# Mutating a minibinder against a Streptococcus HAD-superfamily hydrolase

The target is a HAD-superfamily hydrolase from Streptococcus.

Target sequence: MQIYDNDGNEANHKKILVFDLDGTIVYNGTNIEPMILEFLLSIQDSYEIIFASARPIRDMLPLLIDFQKNQLIGGNGSMIRKDNNISLVARIPEKAMITILHLIHKLDLDYIVDYSWDYSARIRDINNAILEKLDSGRLAENVNLAPSNVSKVILFNISRGMVANFEEMDCINVLYHEHVHELVITSKGVDKYSALTLLIDRKPYYAFGNDKNDIALLNNSEKGYAIEYSFNHSGNVQDITKNQMIDSLSKLDIFK

Starting binder sequence: DRRRRDNFSSFFLELAEKYRDAEDEFPEFVLRLFADKDSPSDLTDEELDRALERFDRFVARLER

This is the structural model for those sequences.
Amino acid sequence: MQIYDNDGNEANHKKILVFDLDGTIVYNGTNIEPMILEFLLSIQDSYEIIFASARPIRDMLPLLIDFQKNQLIGGNGSMIRKDNNISLVARIPEKAMITILHLIHKLDLDYIVDYSWDYSARIRDINNAILEKLDSGRLAENVNLAPSNVSKVILFNISRGMVANFEEMDCINVLYHEHVHELVITSKGVDKYSALTLLIDRKPYYAFGNDKNDIALLNNSEKGYAIEYSFNHSGNVQDITKNQMIDSLSKLDIFK
Amino acid sequence: DRRRRDNFSSFFLELAEKYRDAEDEFPEFVLRLFADKDSPSDLTDEELDRALERFDRFVARLER
């Protein structure tokens, strides 16, 4: 549909780009890869850029200093930033949180519980790489556990056998990262794509992602790029390498 | 550790306040424990362990 401004001229229709952060444009957990950042800054007036992440928005902000007004998707789709306002899209039900905390106790698990901004954390392994990402901007507080307003839970040092305890719960979504023994819990029916529809409705977009939590985002895009992550995807998704992201991002067909 | 104990103690108090009218041993026990405490960190390890035992049974009842 053509949209006209107040003077009757056709309004600019920027193409929409959606970038996952860790593993897609951030490889060291602390900053956007410099060559990628330079390109994104060079196109930001011509494209609408949205960032989507497993990180709560609190933890995205230190990576996105140059993108202060962009729309954001955080907590694997549990929260959004729109018009400089951060809001919860979904929350883990309180009854589920009671059960999750019970399991944390019984299995003696380390955890991060994210609310809308603050968090509750217990991480005994001081070498856990997540510690570099958890509130790296020192923007929030490690507060007492609460059963309500929880956007996401991460459980650490969890084995495949332990995951079954959480998969029995109908009201949550679980993503198990076996190679690092981490379980990510969000509200059922929440992912990066469902949150994106709240920001852009059904407008077409191009997507970049690298993990299980990007599958819906990639599959529903007009054109998607999976960075070093093979999955059974629709024909609109192309596998690319990390080196192509760093060295050849500007040469992708969508930018021509 | 102390942070974990403080976190669970605070959570138990909030939960007991929410379920105070349920006539269940868990909220009743927790509310009695905190009747003469100034903060969650004032619970002893033994008091917390007793609350945890009742929490186990409480969760089982909620899952019905």
């Amino acid at each position: 549909m053509q949209i006209y401004d107040n003077d009757g001229n056709e309004a600019n229709h920027k193409k929409i780009l959606v970038f996952d952060l860790d593993g897609t444009i951030v490889y060291n957990g602390t900053n956007i890869e410099p060559m990628i950042l330079e390109f994104l800054l060079s196109i930001q007036d011509s494209y609408e850029i949205i960032f989507a992440s497993a990180r709560p928005i609190r933890d995205m902000l230190p990576l996105l200093i140059d993108f202060q007004k962009n729309q954001l998707i955080g907590g694997n789709g549990s929260m959004i930033r729109k018009d400089n306002n951060i809001s919860l899209v979904a929350r883990i039900p309180e009854k589920a949180m009671i059960t999750i905390l019970h399991l944390i106790h019984k299995l003696d698990l380390d955890y991060i519980v994210d609310y809308s901004w603050d968090y509750s954390a217990r991480i005994r392994d001081i070498n856990n790489a997540i510690l570099e990402k958890l509130d790296s901007g020192r923007l929030a507080e490690n507060v007492n556990l609460a059963p309500s307003n929880v956007s996401k839970v991460i459980l650490f040092n969890i084995s495949r056998g332990m995951v079954a305890n959480f998969e029995e719960m109908d009201c949550i979504n679980v993503l198990y990262h076996e190679h690092v023994h981490e379980l990510v819990i969000t509200s059922k029916g929440v992912d990066k794509y469902s949150a994106l529809t709240l920001l852009i409705d059904r407008k077409p977009y191009y997507a970049f992602g690298n993990d299980k939590n990007d599958i819906a985002l990639l599959n529903n895009s007009e054109k998607g790029y999976a960075i070093e992550y093979s999955f059974n995807h629709s024909g609109n998704v192309q596998d690319i390498t990390k080196n192509q992201m760093i060295d050849s991002l500007s040469k992708l067909d969508i930018f021509k | 550790d102390r942070r974990r104990r403080d976190n669970f103690s605070s959570f138990f108090l909030e939960l007991a306040e929410k379920y105070r009218d349920a006539e269940d041993e868990f909220p009743e026990f927790v509310l009695r424990l905190f009747a003469d405490k100034d903060s969650p960190s004032d619970l002893t390890d033994e008091e917390l362990d007793r609350a945890l035992e009742r929490f186990d049974r409480f969760v089982a009842r909620l899952e019905r």

All structures and binding outcomes here come from computation rather than measurement.

## 1. D56E

On a quick pass, D56E is predicted to hurt binding relative to the starting design, which serves as the reference. In binder helix 3, D56 hydrogen-bonds to target H102 and forms a salt bridge with target K106. Glutamate keeps the charge, yet the variant cannot be placed reliably on the target. Its extra methylene may carry the carboxylate past those partners. D56 stays.

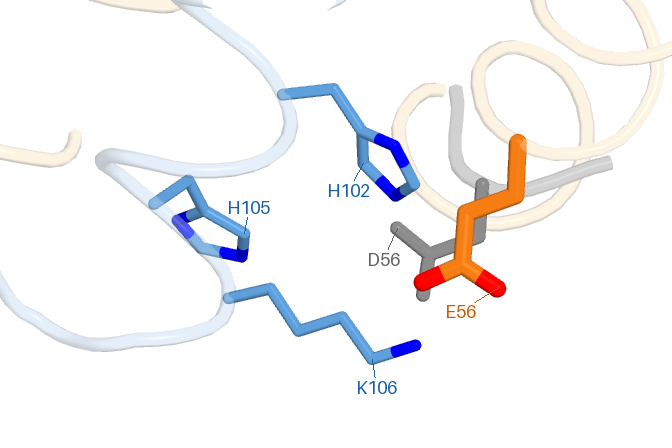
D56E, with the old side chain in gray, the new one in orange, and target H102, H105 and K106 in blue. Throughout, dashed lines are the polar contacts of just the one model drawn; the text follows the consensus of the predictions, so the two can differ.

## 2. L52Q

Computationally, the binder carrying L52Q binds less favorably than the reference. L52, in helix 3, rests against target H105, while the glutamine variant has no dependable binding geometry. A polar amide is probably a poorer cover for the histidine ring than a hydrocarbon side chain. The mutation is dropped.

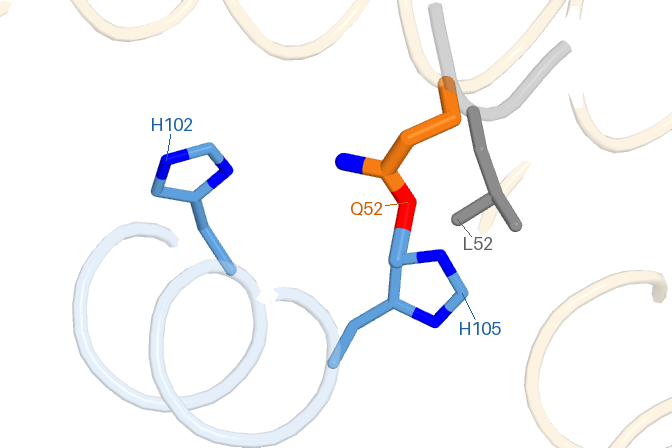
L52Q beside target H102 and H105.

## 3. F8L

F8L in the binder weakens predicted binding. From helix 1, F8 lies against target L101, H105 and L145. With leucine, the modelled complex becomes uncertain. Since leucine is also hydrophobic, the size and flat face of the ring may be what this patch needs. F8 stays.

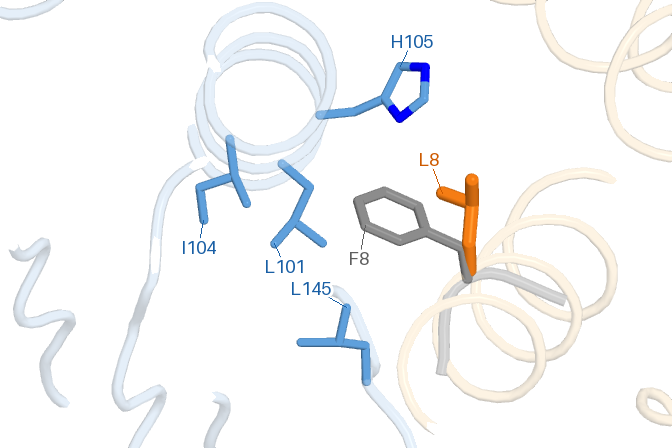
F8L among target L101, I104, H105 and L145.

## 4. F11V

In the F11V variant, predicted recognition of the target is better. F11, in helix 1, touches target I98, L101, L145, A146 and P147, and valine keeps only L101 and L145. Nearby, however, binder E14 gains a hydrogen bond to target S148, and binder L15 reaches target P147. The smaller side chain may let helix 1 settle closer to this target loop. The variant becomes the reference.

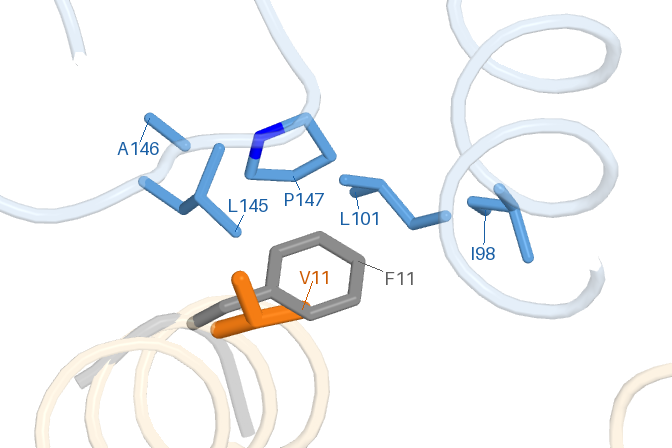
F11V with target I98, L101, L145, A146 and P147.

## 5. F55L

The predicted call on F55L is that it greatly reduces binding. F55, in helix 3, sits against target I98 and H102, where its ring offers a broad surface to both an aliphatic and an aromatic neighbor. The variant has no trustworthy placement, perhaps because leucine cannot span the same area. F55 stays.

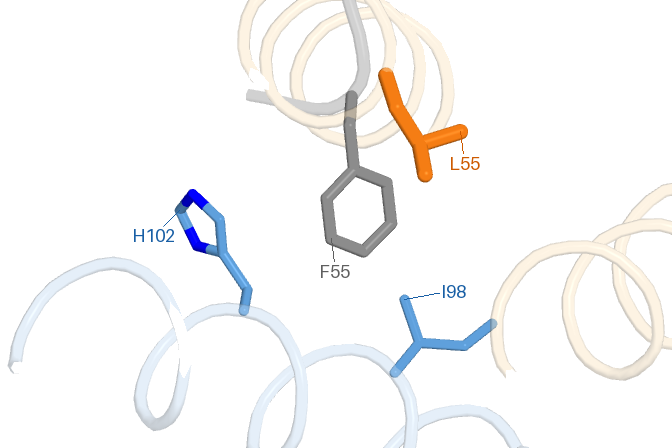
F55L laid onto the reference pose, with target I98 and H102.

## 6. R4H/V59R

A quick look at R4H/V59R suggests much weaker predicted binding. R4, in helix 1, hydrogen-bonds to target H105 and lies near the like-charged target R122. V59, in helix 3, contacts target H102. The variant's position on the target is unresolved. Histidine may lack the reach of R4, or arginine may crowd the space around V59, but the effects cannot be separated. Neither mutation is kept.

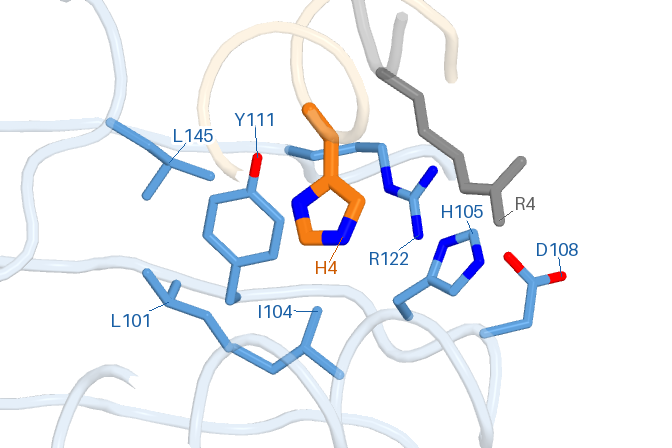
R4H with surrounding target residues, including H105, D108 and R122.

## 7. F55E

The binder carrying F55E is computed to bind far less favorably than the reference. The ring that covers target I98 and H102 gives way to a carboxylate, and no convincing complex emerges. Burying a charge beside isoleucine is likely costly, though the loss with F55L suggests that removing the ring is damaging in itself. The reference stands.

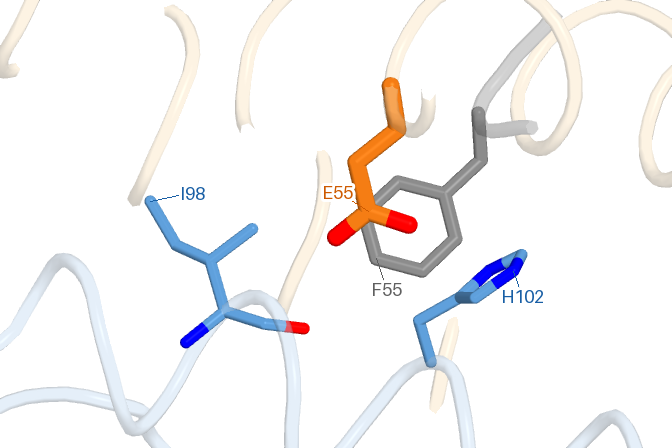
F55E next to target I98 and H102.

## 8. L15V

L15V in the binder sharply weakens modelled binding. L15, in helix 1, bridges target I98 and P147. Valine is shorter and less favorable in a helix, and either property could matter, but the variant's pose is too uncertain to tell. L15 stays.

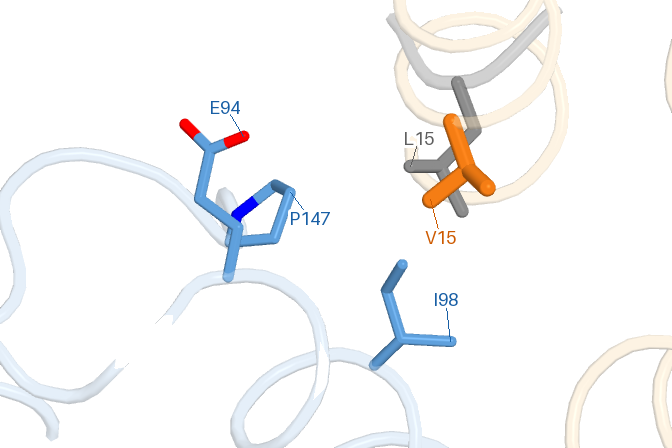
L15V near target E94, I98 and P147.

## 9. K18Y

In the K18Y variant, predicted recognition is far poorer. K18, in helix 1, lies along target E94 and forms a salt bridge with it. The tyrosine variant finds no well-defined binding mode. A bulky neutral ring cannot reproduce the charge pairing, which plausibly accounts for the loss. K18 stays.

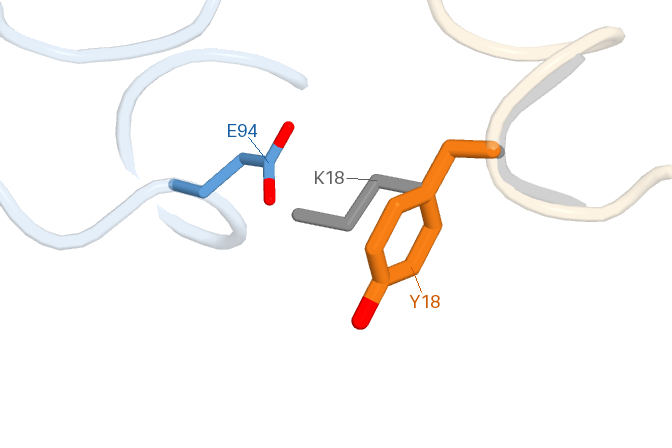
K18Y superimposed on the reference pose, with target E94.

## 10. E14A/F55M

For E14A/F55M, the prediction is a large reduction in binding. Binder E14, in helix 1, touches target P147 and hydrogen-bonds to target S148, while binder F55 covers target I98 and H102. No reliable contacts can be read for the variant. Alanine cannot make that hydrogen bond, and methionine lacks the ring. The result fits the other losses at position 55, but neither mutation can be blamed alone. Both are dropped.

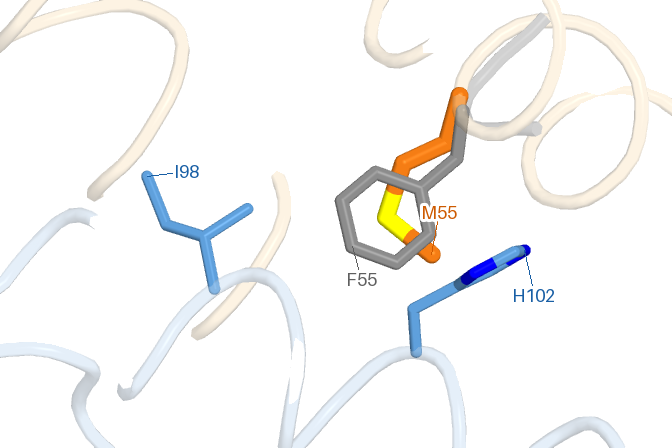
F55M, with the variant laid onto the reference pose, beside target I98 and H102.

## 11. L52F

On a quick pass, L52F is predicted to help binding. Phenylalanine leans on target H105, as leucine does. Elsewhere, binder F8 picks up contact with target L145, and the backbone of binder L62 loses its hydrogen bond to target K95. Taken with L52Q, this suggests that target H105 prefers a broad nonpolar partner. The variant, now carrying F11V/L52F, becomes the reference.

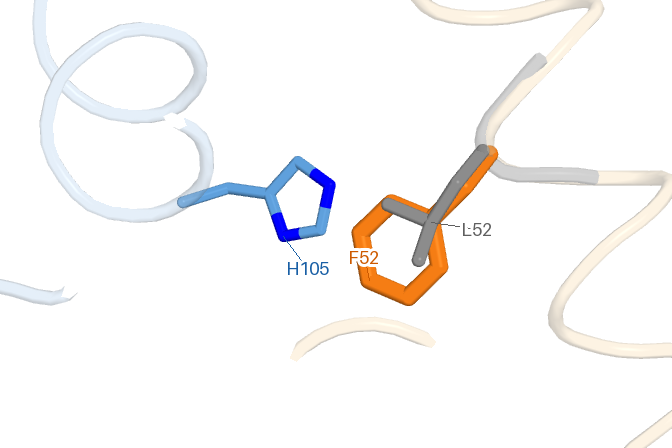
L52F beside target H105.

## 12. E63N

Computationally, the binder carrying E63N binds more favorably than the reference. At the end of helix 3, both glutamate and asparagine hydrogen-bond to target T99, so the contacts do not explain the gain. A shorter, neutral side chain may simply hold that bond at lower cost. E63N is carried forward.

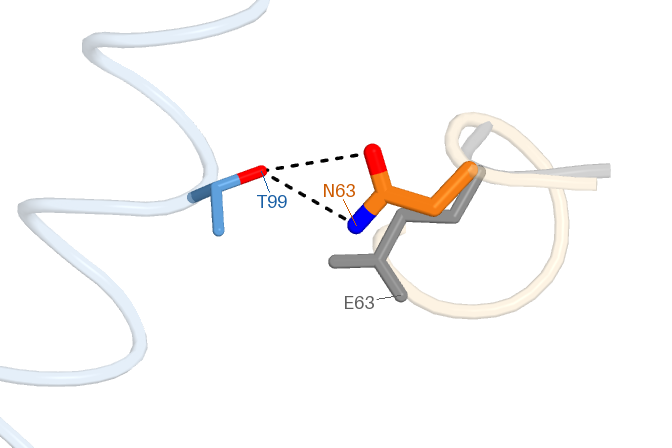
E63N beside target T99.

## 13. N63L

N63L in the binder greatly weakens predicted binding. Leucine still touches target T99, but the hydrogen bond is gone. Because asparagine and leucine are broadly similar in shape, the polar interaction is probably what counts here. N63 stays.

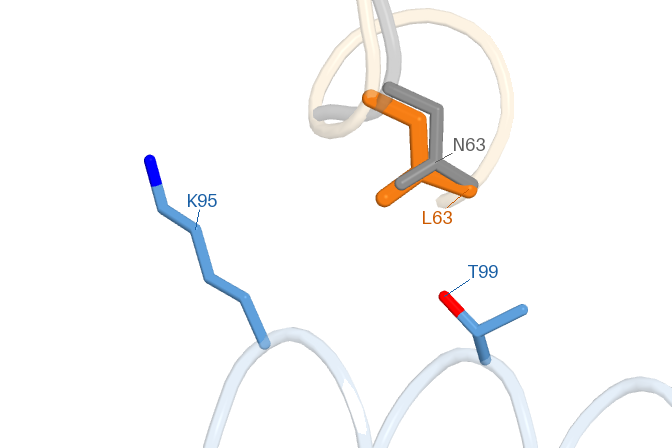
N63L with target K95 and T99.

## 14. L62R

In the L62R variant, modelled recognition is poorer. L62, in helix 3, nestles against target I98, whereas arginine only grazes target K95. Binder R3 also stops resting against target N142. The likely cost is giving up a hydrophobic contact while bringing a positive charge near a lysine. L62 stays.

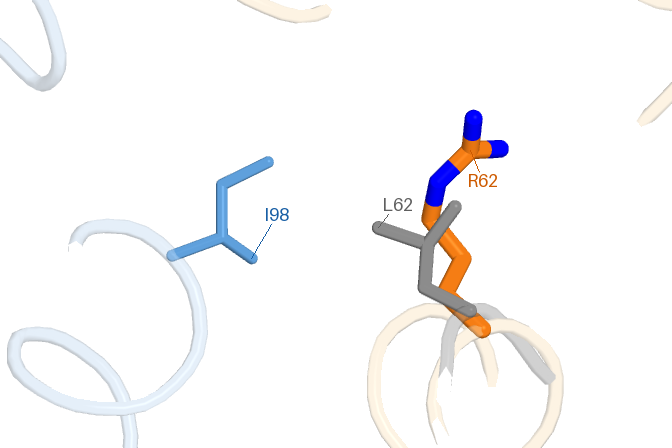
L62R next to target I98.

## 15. L15F

The predicted call on L15F is much reduced binding. Leucine fits against target I98 and P147, but the phenylalanine variant cannot be positioned with any certainty. With the smaller valine also faring badly, the site appears to select for leucine's size and shape, beyond hydrophobicity alone. The reference is unchanged.

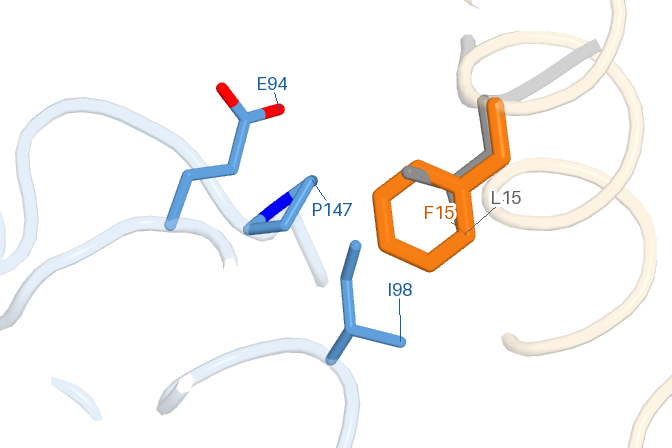
L15F near target E94, I98 and P147.

## 16. F8V

A quick look at F8V points to a large loss of predicted binding. In the reference, F8 contacts target L101, I104, H105 and L145, while valine makes no lasting contact. Target R122 also loses its salt bridge to binder D1 and its packing with binder R4. As with F8L, a smaller aliphatic group seems unable to replace the ring, which may also steady the start of helix 1. F8 stays.

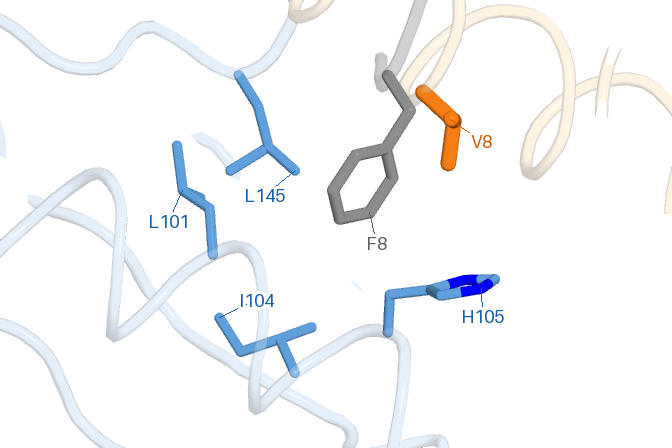
F8V among target L101, I104, H105 and L145.

## 17. R4K/F8L

The binder carrying R4K/F8L is computed to bind far less favorably than the reference. Binder R4 hydrogen-bonds to the side chain and backbone of target H105, forms a salt bridge with target D108 and lies against target R122. Lysine keeps only the salt bridge. Binder L8 touches only target H105, and binder R3 loses its hold on target N142 and V143.

F8L alone is already unfavorable in the starting design. Losing arginine's hydrogen bonds may add to the damage, but no variant isolates R4K. Both mutations are dropped.

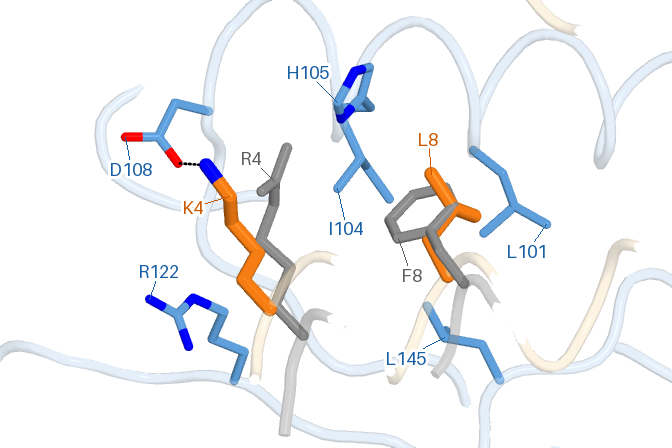
R4K/F8L with target L101, I104, H105, D108, R122 and L145.

## 18. N7D/L43I

In the N7D/L43I variant, predicted recognition is better. In helix 1, D7 keeps asparagine's hydrogen bonds to target Y111 and the backbone of target L145. It still rests against L145, though no longer against target N144. Binder position 43 lies in a loop and makes no persistent target contact with either side chain.

Binder R3 shifts, giving up its packing and backbone hydrogen bond at target N142 for a hydrogen bond to the backbone of target A121 and contact with target R122. Binder F8 loses contact with target L145. Aspartate may be the stronger hydrogen-bond acceptor here, but an indirect effect of L43I cannot be excluded. Both mutations are kept.

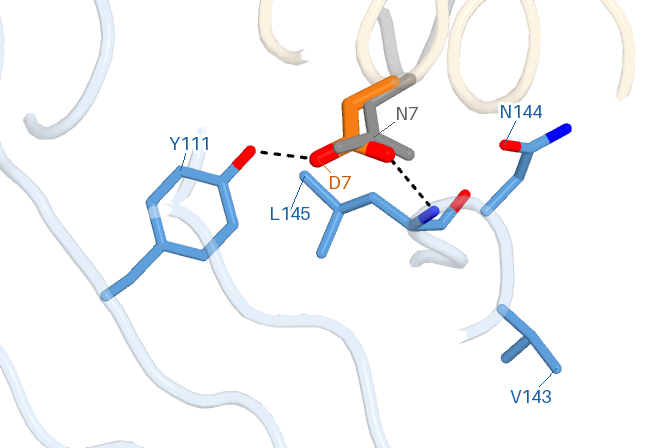
N7D with target Y111, V143, N144 and L145.

## The resulting design

The best design overall carries N7D/F11V/L43I/L52F/E63N. It is predicted to bind far better than the starting design, and its interface is modelled with confidence.

Final binder sequence: DRRRRDDFSSVFLELAEKYRDAEDEFPEFVLRLFADKDSPSDITDEELDRAFERFDRFVARLNR

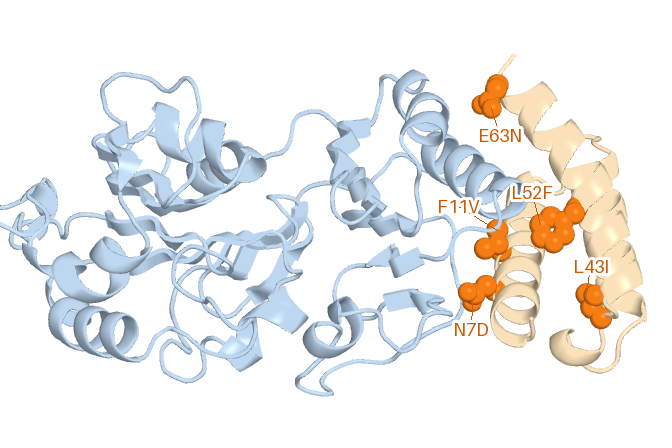
The whole final complex, with the target in pale blue, the binder in pale orange and the side chains that differ from the start as orange spheres.

## What this target wants from a binder

The predictions favor a nonpolar face, built from binder helices 1 and 3, against the target helix bearing I98, L101, H102 and H105. Phenylalanine is preferred at binder positions 8, 52 and 55. Larger is not always better: toward the target loop around L145 and P147, position 11 does better with valine than phenylalanine, and position 15 prefers leucine to both. Leucine also suits position 62, against target I98.

Around this core, the predictions favor closely matched polar groups: lysine at 18 for target E94, the short aspartate at 56 for target H102 and K106, and asparagine at 63 for target T99. The best design also uses R4 and D7 to hydrogen-bond to target H105 and Y111, E14 to reach target S148, and V59 to cover target H102, although these binder positions are tested only in paired mutations.

The changes predicted to be worth avoiding are shrinking the rings at binder positions 8 and 55, resizing L15, lengthening D56, putting polar or charged side chains at 52, 55 or 62, and removing the salt bridge at 18 or the hydrogen bond at 63.